# Mutating a minibinder against the copper chaperone PCu(A)C

The surface this binder covers on PCu(A)C, a copper chaperone from Actinomycetota, is a patch of methionine-rich strands bordered by loops that carry several charged residues. The 69-residue minibinder meets it mainly with its second helix and its N-terminal loop.

Target sequence: MMKRNMKLKSIAVVAVLTIAFTSCSSDSESTTEESDATVETEVASTEVAAEATITVEDAWARTSPMDATVGAAYMNITSSADDALVGASVDTSVAMMTQVHETTTAADGSMGMQEIKSLPLLAGVKTELKPGGYHVMMMKLVKPLVVGETVSITLTFESGSTQIVEVPVLEEAP

Starting binder: QSEFYYPFRLDGSDEEIIEQYEELQDILGYYYKNAGIDDEEILKYIAFLFEFWNILRDVYGKIKRRREQ

Computed backbone of the complex, before any changes:
């Protein structure tokens, strides 16, 4: 068993462990960026056009191992009008923090990940949230995500619309 | 700008992919047991490793199936 740890240490993965961040500031930025509901400050009393239709299909969440503190969900979103996904949340009995993330590949083949505040939805175009791309990340899980259960995820859109999606937990993509 | 990077190698040998999958599984298990949920930077790193490990899971499954032949 110790050999696996030693082998991991000898791989270039060790160089990634030099990330020395002041984590306390990211919590601040996270909460201040809740004002992504800048829609409130930009509420110019604009008339909202009649109902756009937002459809969410093929939603699923990856099962998490016991004691996992994070989980991921995927889905396909289509809006009849231009819009953007600007938030996702789950009940606090599921996870304490939920974000929309993007996985990217750098020119050298390395992979990165970052939170995004807005995912554009072009009218009539199916936007995929899938492994290796855009996804909903649940963080500070209160309990593991178990196959056979469903997670209710609330999606918030730039237009002000919300959608509650019942997301089944699966072992792998359907 | 991405907060974290991992030198991901899908073009590596089967052995390198298997080793990477198994090592990430061990690392995630360790973090789940030992890292506090109060540290958001650690949680974001765990989330990054989790998503990457899931990508490797599909490749690992293909390797195992191929080796059965």
């Amino acid at each position: 068993m110790m050999k696996r740890n030693m082998k991991l240490k000898s791989i270039a993965v060790v160089a990634v462990l030099t990330i020395a961040f002041t984590s306390c500031s990211s919590d601040s930025e996270s909460t201040t960026e809740e004002s992504d509901a800048t829609v409130e400050t930009e509420v110019a009393s604009t008339e909202v056009a009649a109902e756009a239709t937002i459809t969410v299909e093929d939603a699923w969440a990856r099962t998490s191992p016991m004691d996992a503190t994070v989980g991921a969900a995927y889905m396909n979103i289509t809006s009849s009008a231009d819009d953007a996904l600007v938030g996702a949340s789950v009940d606090t009995s599921v996870a304490m923090m939920t974000q929309v993330h993007e996985t990217t590949t750098a020119a050298d083949g390395s992979m990165g990940m970052q939170e995004i505040k807005s995912l554009p939805l072009l009218a009539g175009v199916k936007t995929e949230l899938k492994p290796g791309g855009y996804h909903v990340m649940m963080m500070k899980l209160v309990k593991p995500l178990v196959v056979g259960e469903t997670v209710s995820i609330t999606l918030t859109f730039e237009s002000g619309s919300t959608q509650i999606v019942e997301v089944p937990v699966l072992e792998e993509a359907p | 700008q991405s907060e974290f990077y991992y030198p991901f190698r899908l073009d590596g040998s089967d052995e390198e992919i298997i080793e990477q999958y198994e090592e990430l599984q061990d690392i995630l298990g360790y973090y789940y047991k030992n890292a506090g949920i109060d540290d958001e930077e650690i949680l974001k790193y765990i989330a990054f490793l989790f998503e990457f490990w899931n990508i490797l899971r599909d490749v690992y499954g293909k390797i195992k199936r191929r080796r059965e032949q």

All structures and binding effects described here are inferred by computation, not observed in experiments. Each variant is made from the working design, the best binder so far, and compared with it. Mutations are always in the binder.

## Asn54Gln

Asn54, on the second helix, rests against target Arg62. Glutamine here scores below the starting design. The variant yields no reliable model of the complex, though the longer side chain may be hard to accommodate.

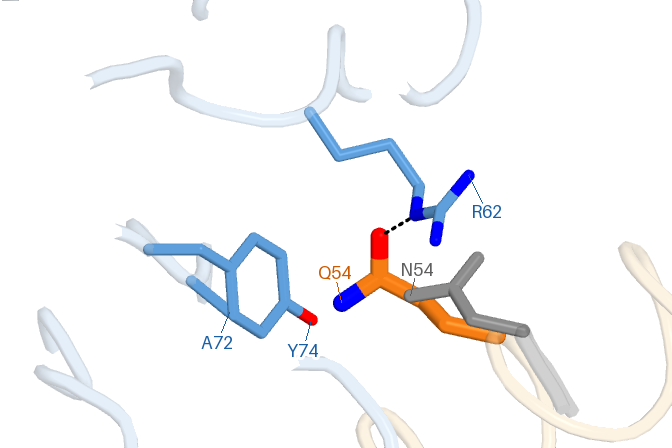
Asn54Gln, with the old side chain in gray, the new one in orange, and target Arg62, Ala72 and Tyr74 in blue. These views use one predicted model apiece and draw its polar contacts as dashes; some don't hold up in repeat predictions, and the text doesn't count them.

## Phe50Lys/Phe52Glu/Ile55Arg

On the same helix, Phe50 covers target Val70, Gly71 and Ala72, Phe52 touches target Met111, and Ile55 meets target Met111 and Gly132. This variant scores below the working design and cannot be placed with confidence. Burying charges against a nonpolar surface is probably costly, but the three effects cannot be separated.

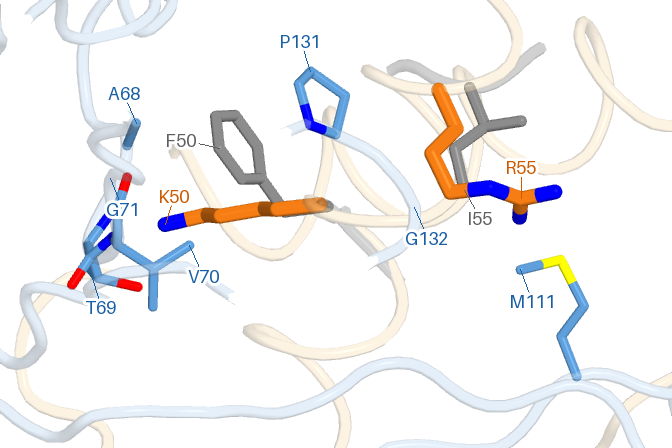
Phe50Lys and Ile55Arg, overlaid on the earlier pose, near target Val70, Gly71, Met111 and Gly132.

## Tyr6Met/Pro7Lys

In the N-terminal loop, Tyr6 shares a backbone hydrogen bond with target Met111, while Pro7 grazes target Ser110. The pair scores above the working design and is carried forward.

Met6 keeps the bond, Lys7 lies against target Ser110, and binder Glu51 gains contact with target Met113, although binder Gln1 and Glu3 lose backbone bonds. Removing proline may let the loop settle differently, but either mutation could be responsible.

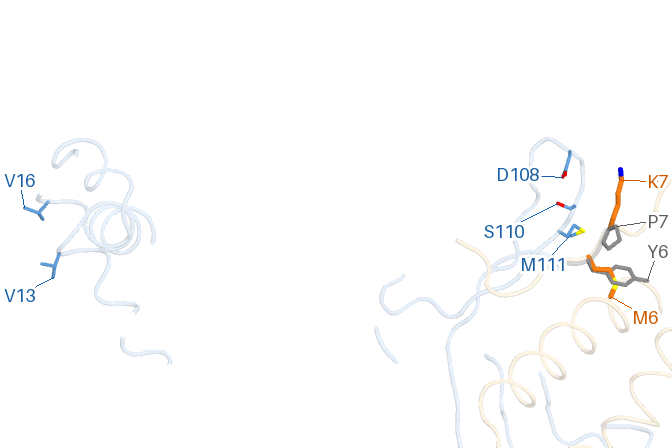
Tyr6Met/Pro7Lys beside target Asp108, Ser110 and Met111.

## Asn54Ser

Asn54, which leans on target Arg62, now becomes serine. The result scores above the working design, so Ser54 stays. It forms hydrogen bonds with target Arg62 and Tyr74. Taken with the glutamine result, this suggests a tight polar site where a short hydroxyl side chain fits better than an amide.

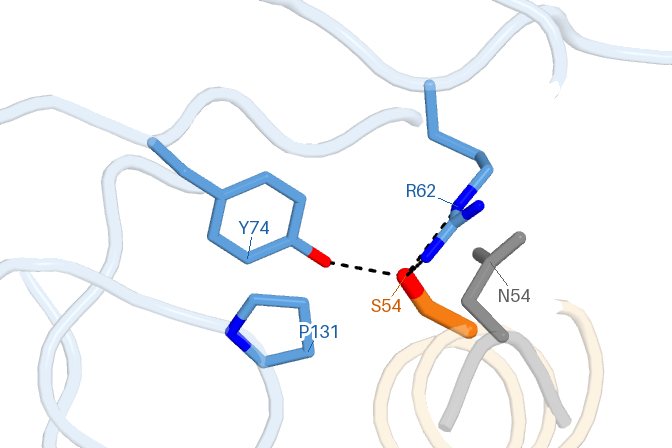
Asn54Ser near target Arg62 and Tyr74, with the old binder overlaid on the new pose.

## Met6Asn/Glu51Tyr

Binder Met6 pairs with the backbone of target Met111. Glu51, on the second helix, hydrogen-bonds to the target's Tyr74 and Gly132 backbone and touches its Met113 and His135. Together the mutations score far below the working design.

Tyr51 reaches new partners, including target Thr103 and Gly133, but loses Tyr74. Asn6 has no lasting contact, and the binder shifts. The bulky ring may force that movement, though it is not tested alone.

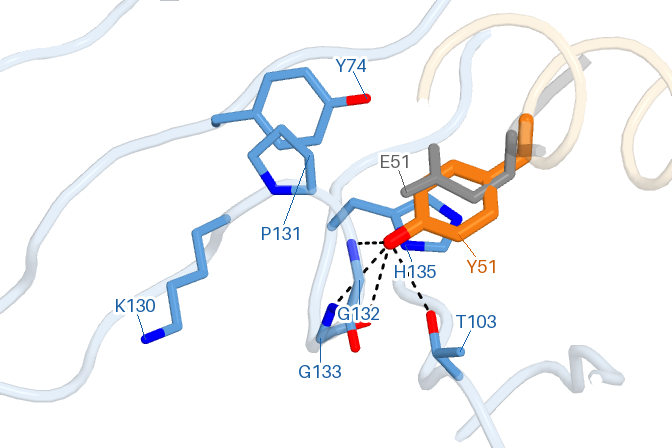
Glu51Tyr among target Tyr74, Thr103, Gly132 and His135.

## Tyr32Lys

Tyr32, on the first helix, lies against target Asp67 and Ala68. With lysine, the binder scores below the working design. Lys32 retains only Asp67, the pose shifts, and binder Ile37 leaves target Thr69 and Lys140. A positive charge near the aspartate apparently does not repay the lost packing.

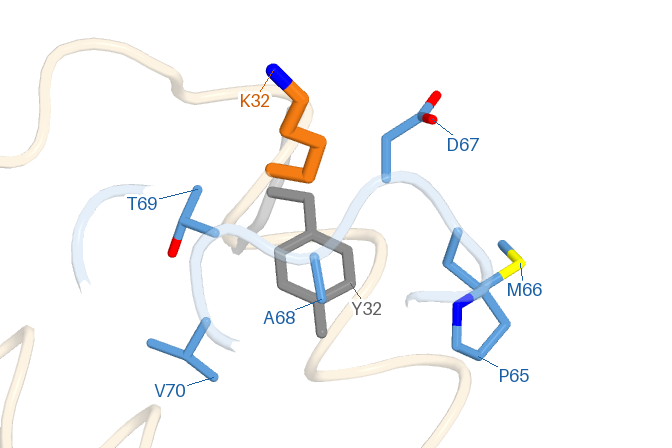
Tyr32Lys beside target Asp67, Ala68 and Thr69.

## Phe4Ala/Lys7His

In the N-terminal loop, Phe4 only brushes target Met111 through Met113, and Lys7 touches target Ser110. The variant scores below the working design. His7 keeps that contact, but Ala4 has no steady partner and binder Ser2 loses its hydrogen bonds to target Met113 and Gln114. One or both replaced residues may help position the loop.

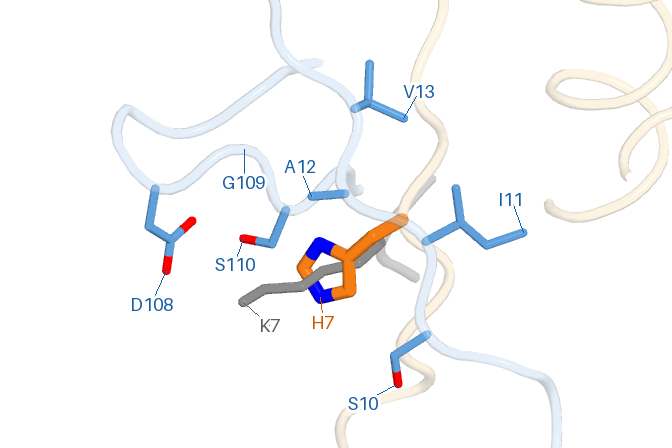
Lys7His near target Asp108, Gly109 and Ser110.

## Arg9Thr/Glu22Gln/Asp58Leu

Arg9 in the loop and Glu22 on the first helix have no steady target partners. Asp58, on the second helix, forms a salt bridge with the target's Arg62 and bonds to its Ala173 backbone, close to its like-charged Glu172. This combination scores far below the working design.

None of the new residues holds a target contact, and the pose shifts. The lost salt bridge is a plausible cause.

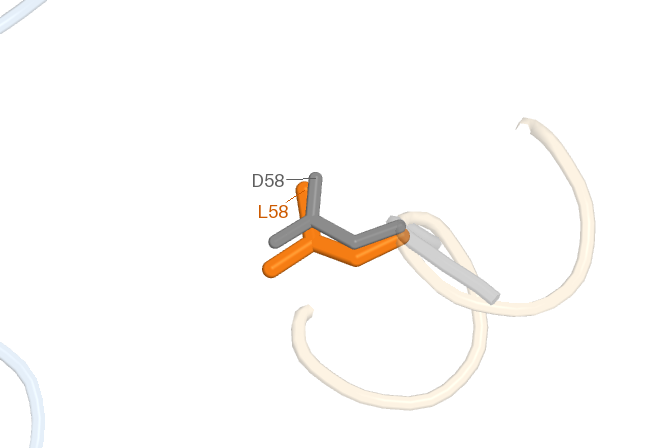
Asp58Leu, with the old binder overlaid on the new pose and no target residue close enough to draw.

## Glu23Arg/Glu51Asp

Glu23, on the first helix, makes no stable target contact, whereas Glu51 links target Tyr74 and Gly132. Changing both scores far below the working design. Arg23 remains unengaged, and Asp51 bonds only to target Thr103. Since aspartate keeps the charge, reach probably matters at position 51, although an effect of Arg23 cannot be excluded.

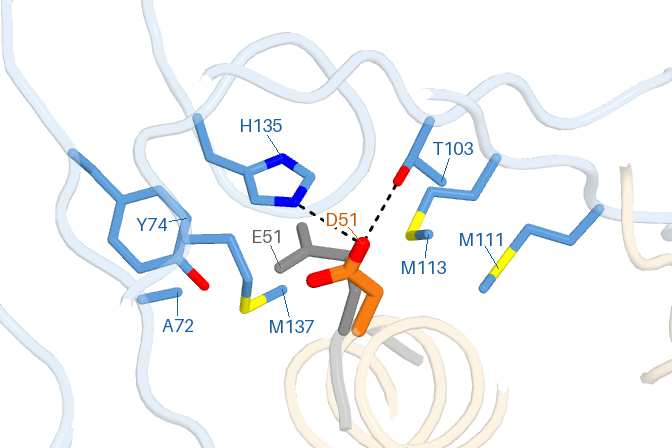
Glu51Asp among target Tyr74, Thr103, Met113 and His135.

## Asp38Asn

Asp38 sits in the loop between the helices, without a steady target partner. Its neutral counterpart scores below the working design. Asn38 has no partner either, so the contacts do not explain the result.

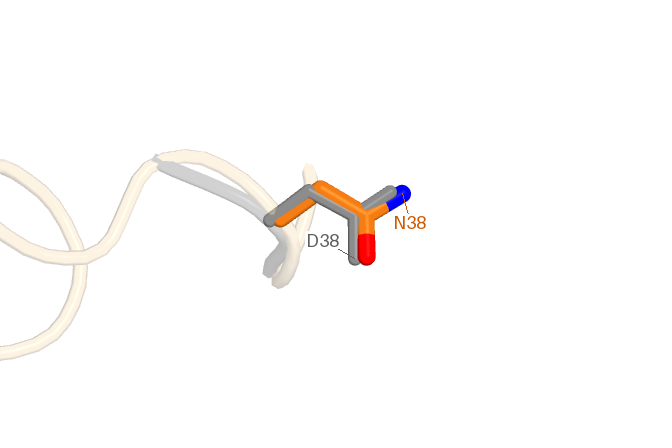
Asp38Asn, with no target residue near enough to show.

## Glu22Asp/Ile37Leu

Glu22 has no lasting target contact, while Ile37, between the helices, nestles against target Thr69 and Lys140. These conservative mutations score below the working design. Leu37 keeps both neighbors, yet the pose shifts and binder Ser2 loses target Gly112 and Met113. Altered branching at position 37 may change how the binder sits.

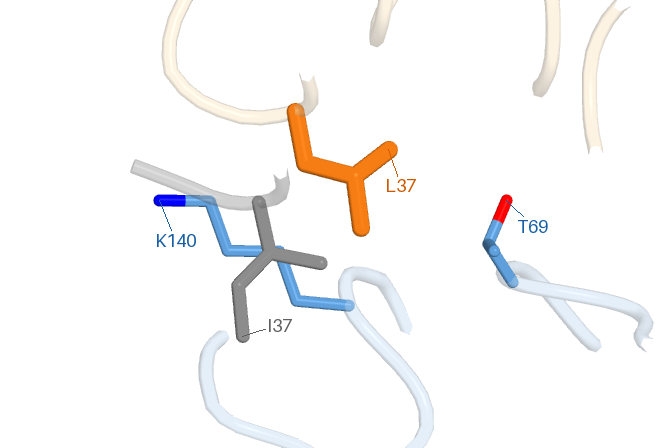
Ile37Leu beside target Thr69 and Lys140.

## Ile27Phe

Ile27, on the first helix, does not steadily touch the target. Phenylalanine scores far below the working design. The ring meets Leu8 and Ile11 near the target's N-terminus, while the binder moves and its Ser2 again loses contacts. The added bulk may favor a poorer placement.

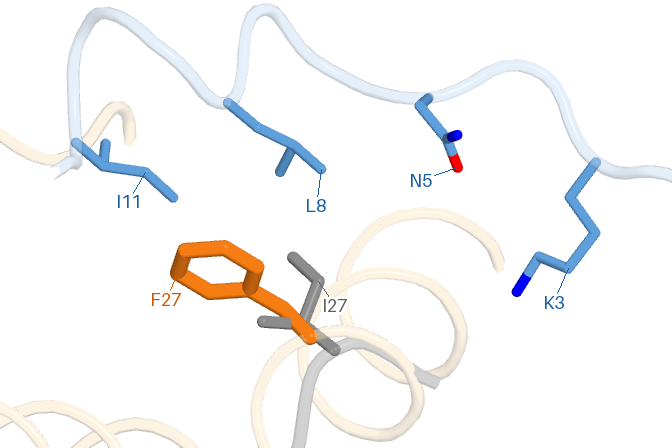
Ile27Phe near target Leu8 and Ile11.

## Lys33His/Asp58Leu

Lys33, on the first helix, skims target Asp67, and Asp58 pairs with target Arg62. The variant scores far below the working design, and its position on the target is uncertain. Two large drops sharing Asp58Leu suggest that the aspartate matters, though neither isolates it.

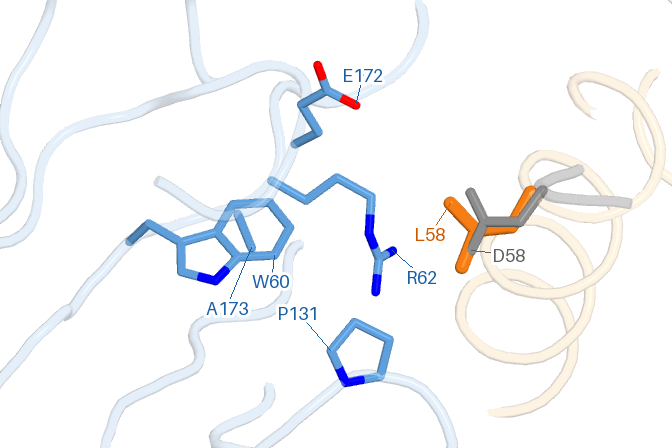
Asp58Leu with target Arg62, Glu172 and Ala173.

## Tyr32Gln/Phe52Met/Trp53Tyr

Tyr32 contacts target Asp67 and Ala68. On the second helix, Phe52 meets target Met111 and Trp53 meets target Arg62. The three mutations score above the working design, and all are kept.

Gln32 retains Ala68 and adds a hydrogen bond to the backbone of target Thr69. Met52 stays on Met111, Tyr53 moves to target Pro65, and binder Asp38 gains a salt bridge with target Lys140. The new polar links may explain the gain, but no single mutation can take the credit.

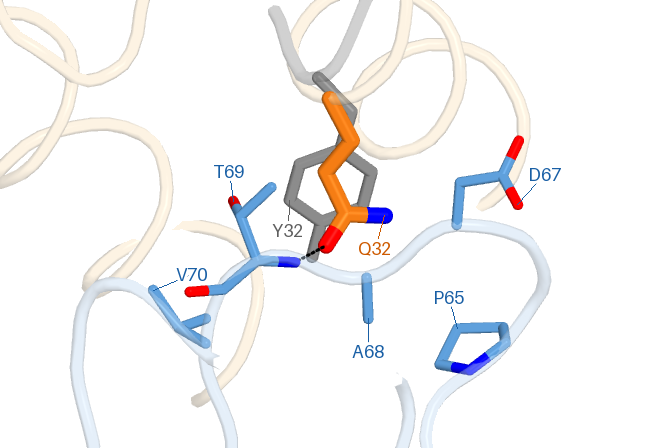
Tyr32Gln beside target Asp67, Ala68 and Thr69.

## Ile37Tyr/Arg57Asn

Ile37 touches target Thr69 and Lys140. Arg57, on the second helix, lies against target Arg62 and forms salt bridges with target Glu171 and Glu172. Replacing both scores below the working design.

Tyr37 keeps only Thr69, Asn57 bonds only to the Glu171 backbone, and binder Asp38 loses its link to Lys140. The missing charge pairs are a likely reason.

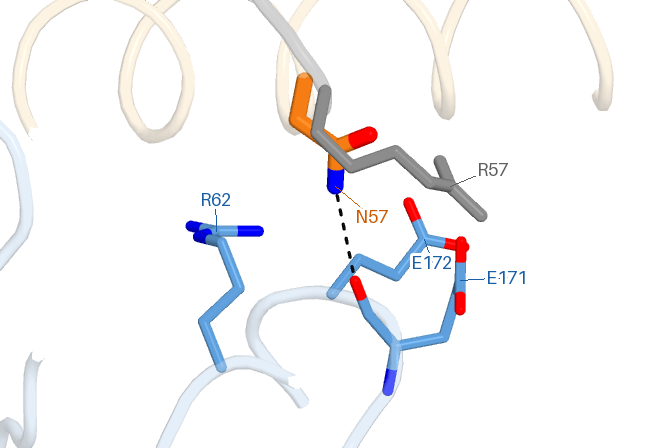
Arg57Asn near target Arg62, Glu171 and Glu172.

## The final design and what the target wants

The best design carries Tyr6Met/Pro7Lys/Tyr32Gln/Phe52Met/Trp53Tyr/Asn54Ser. It scores far above the start, and its interface is predicted with confidence.

Final binder: QSEFYMKFRLDGSDEEIIEQYEELQDILGYYQKNAGIDDEEILKYIAFLFEMYSILRDVYGKIKRRREQ

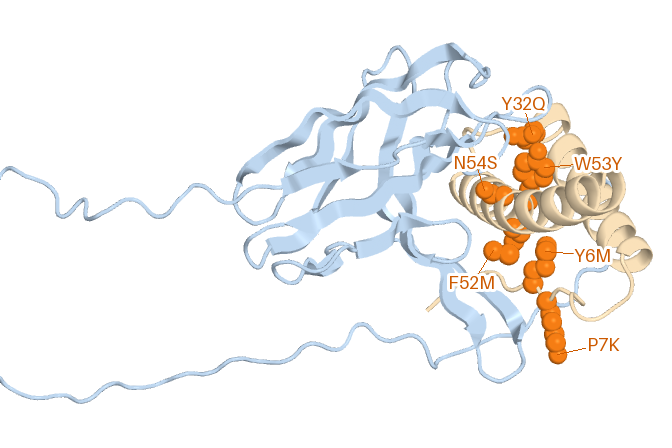
The final complex, with the target in pale blue, the binder in pale orange and the mutated side chains as orange spheres.

The predictions favor a second helix with nonpolar side chains over the target's strands: Phe50 on target Val70 through Ala72, Met52 and Ile55 on target Met111, and Leu43, Ala47 and Phe48 on the other strand methionines nearby. Polar residues among them appear to need the right length, with a long glutamate at 51 and a small serine at 54 both reaching target Tyr74. Complementary charges surround this core, as binder Arg57 pairs with target Glu171 and Glu172, Asp58 with target Arg62, and Asp38 with target Lys140.

At the edges, the favored design keeps Ile37 and bonds to the target's backbone through Ser2, Met6 and Gln32. The predictions argue against charging the nonpolar face, removing salt bridges, or enlarging positions 27 and 54. They also suggest that new contacts are of little value when they displace the binder's N-terminal loop from target Gly112 and Met113.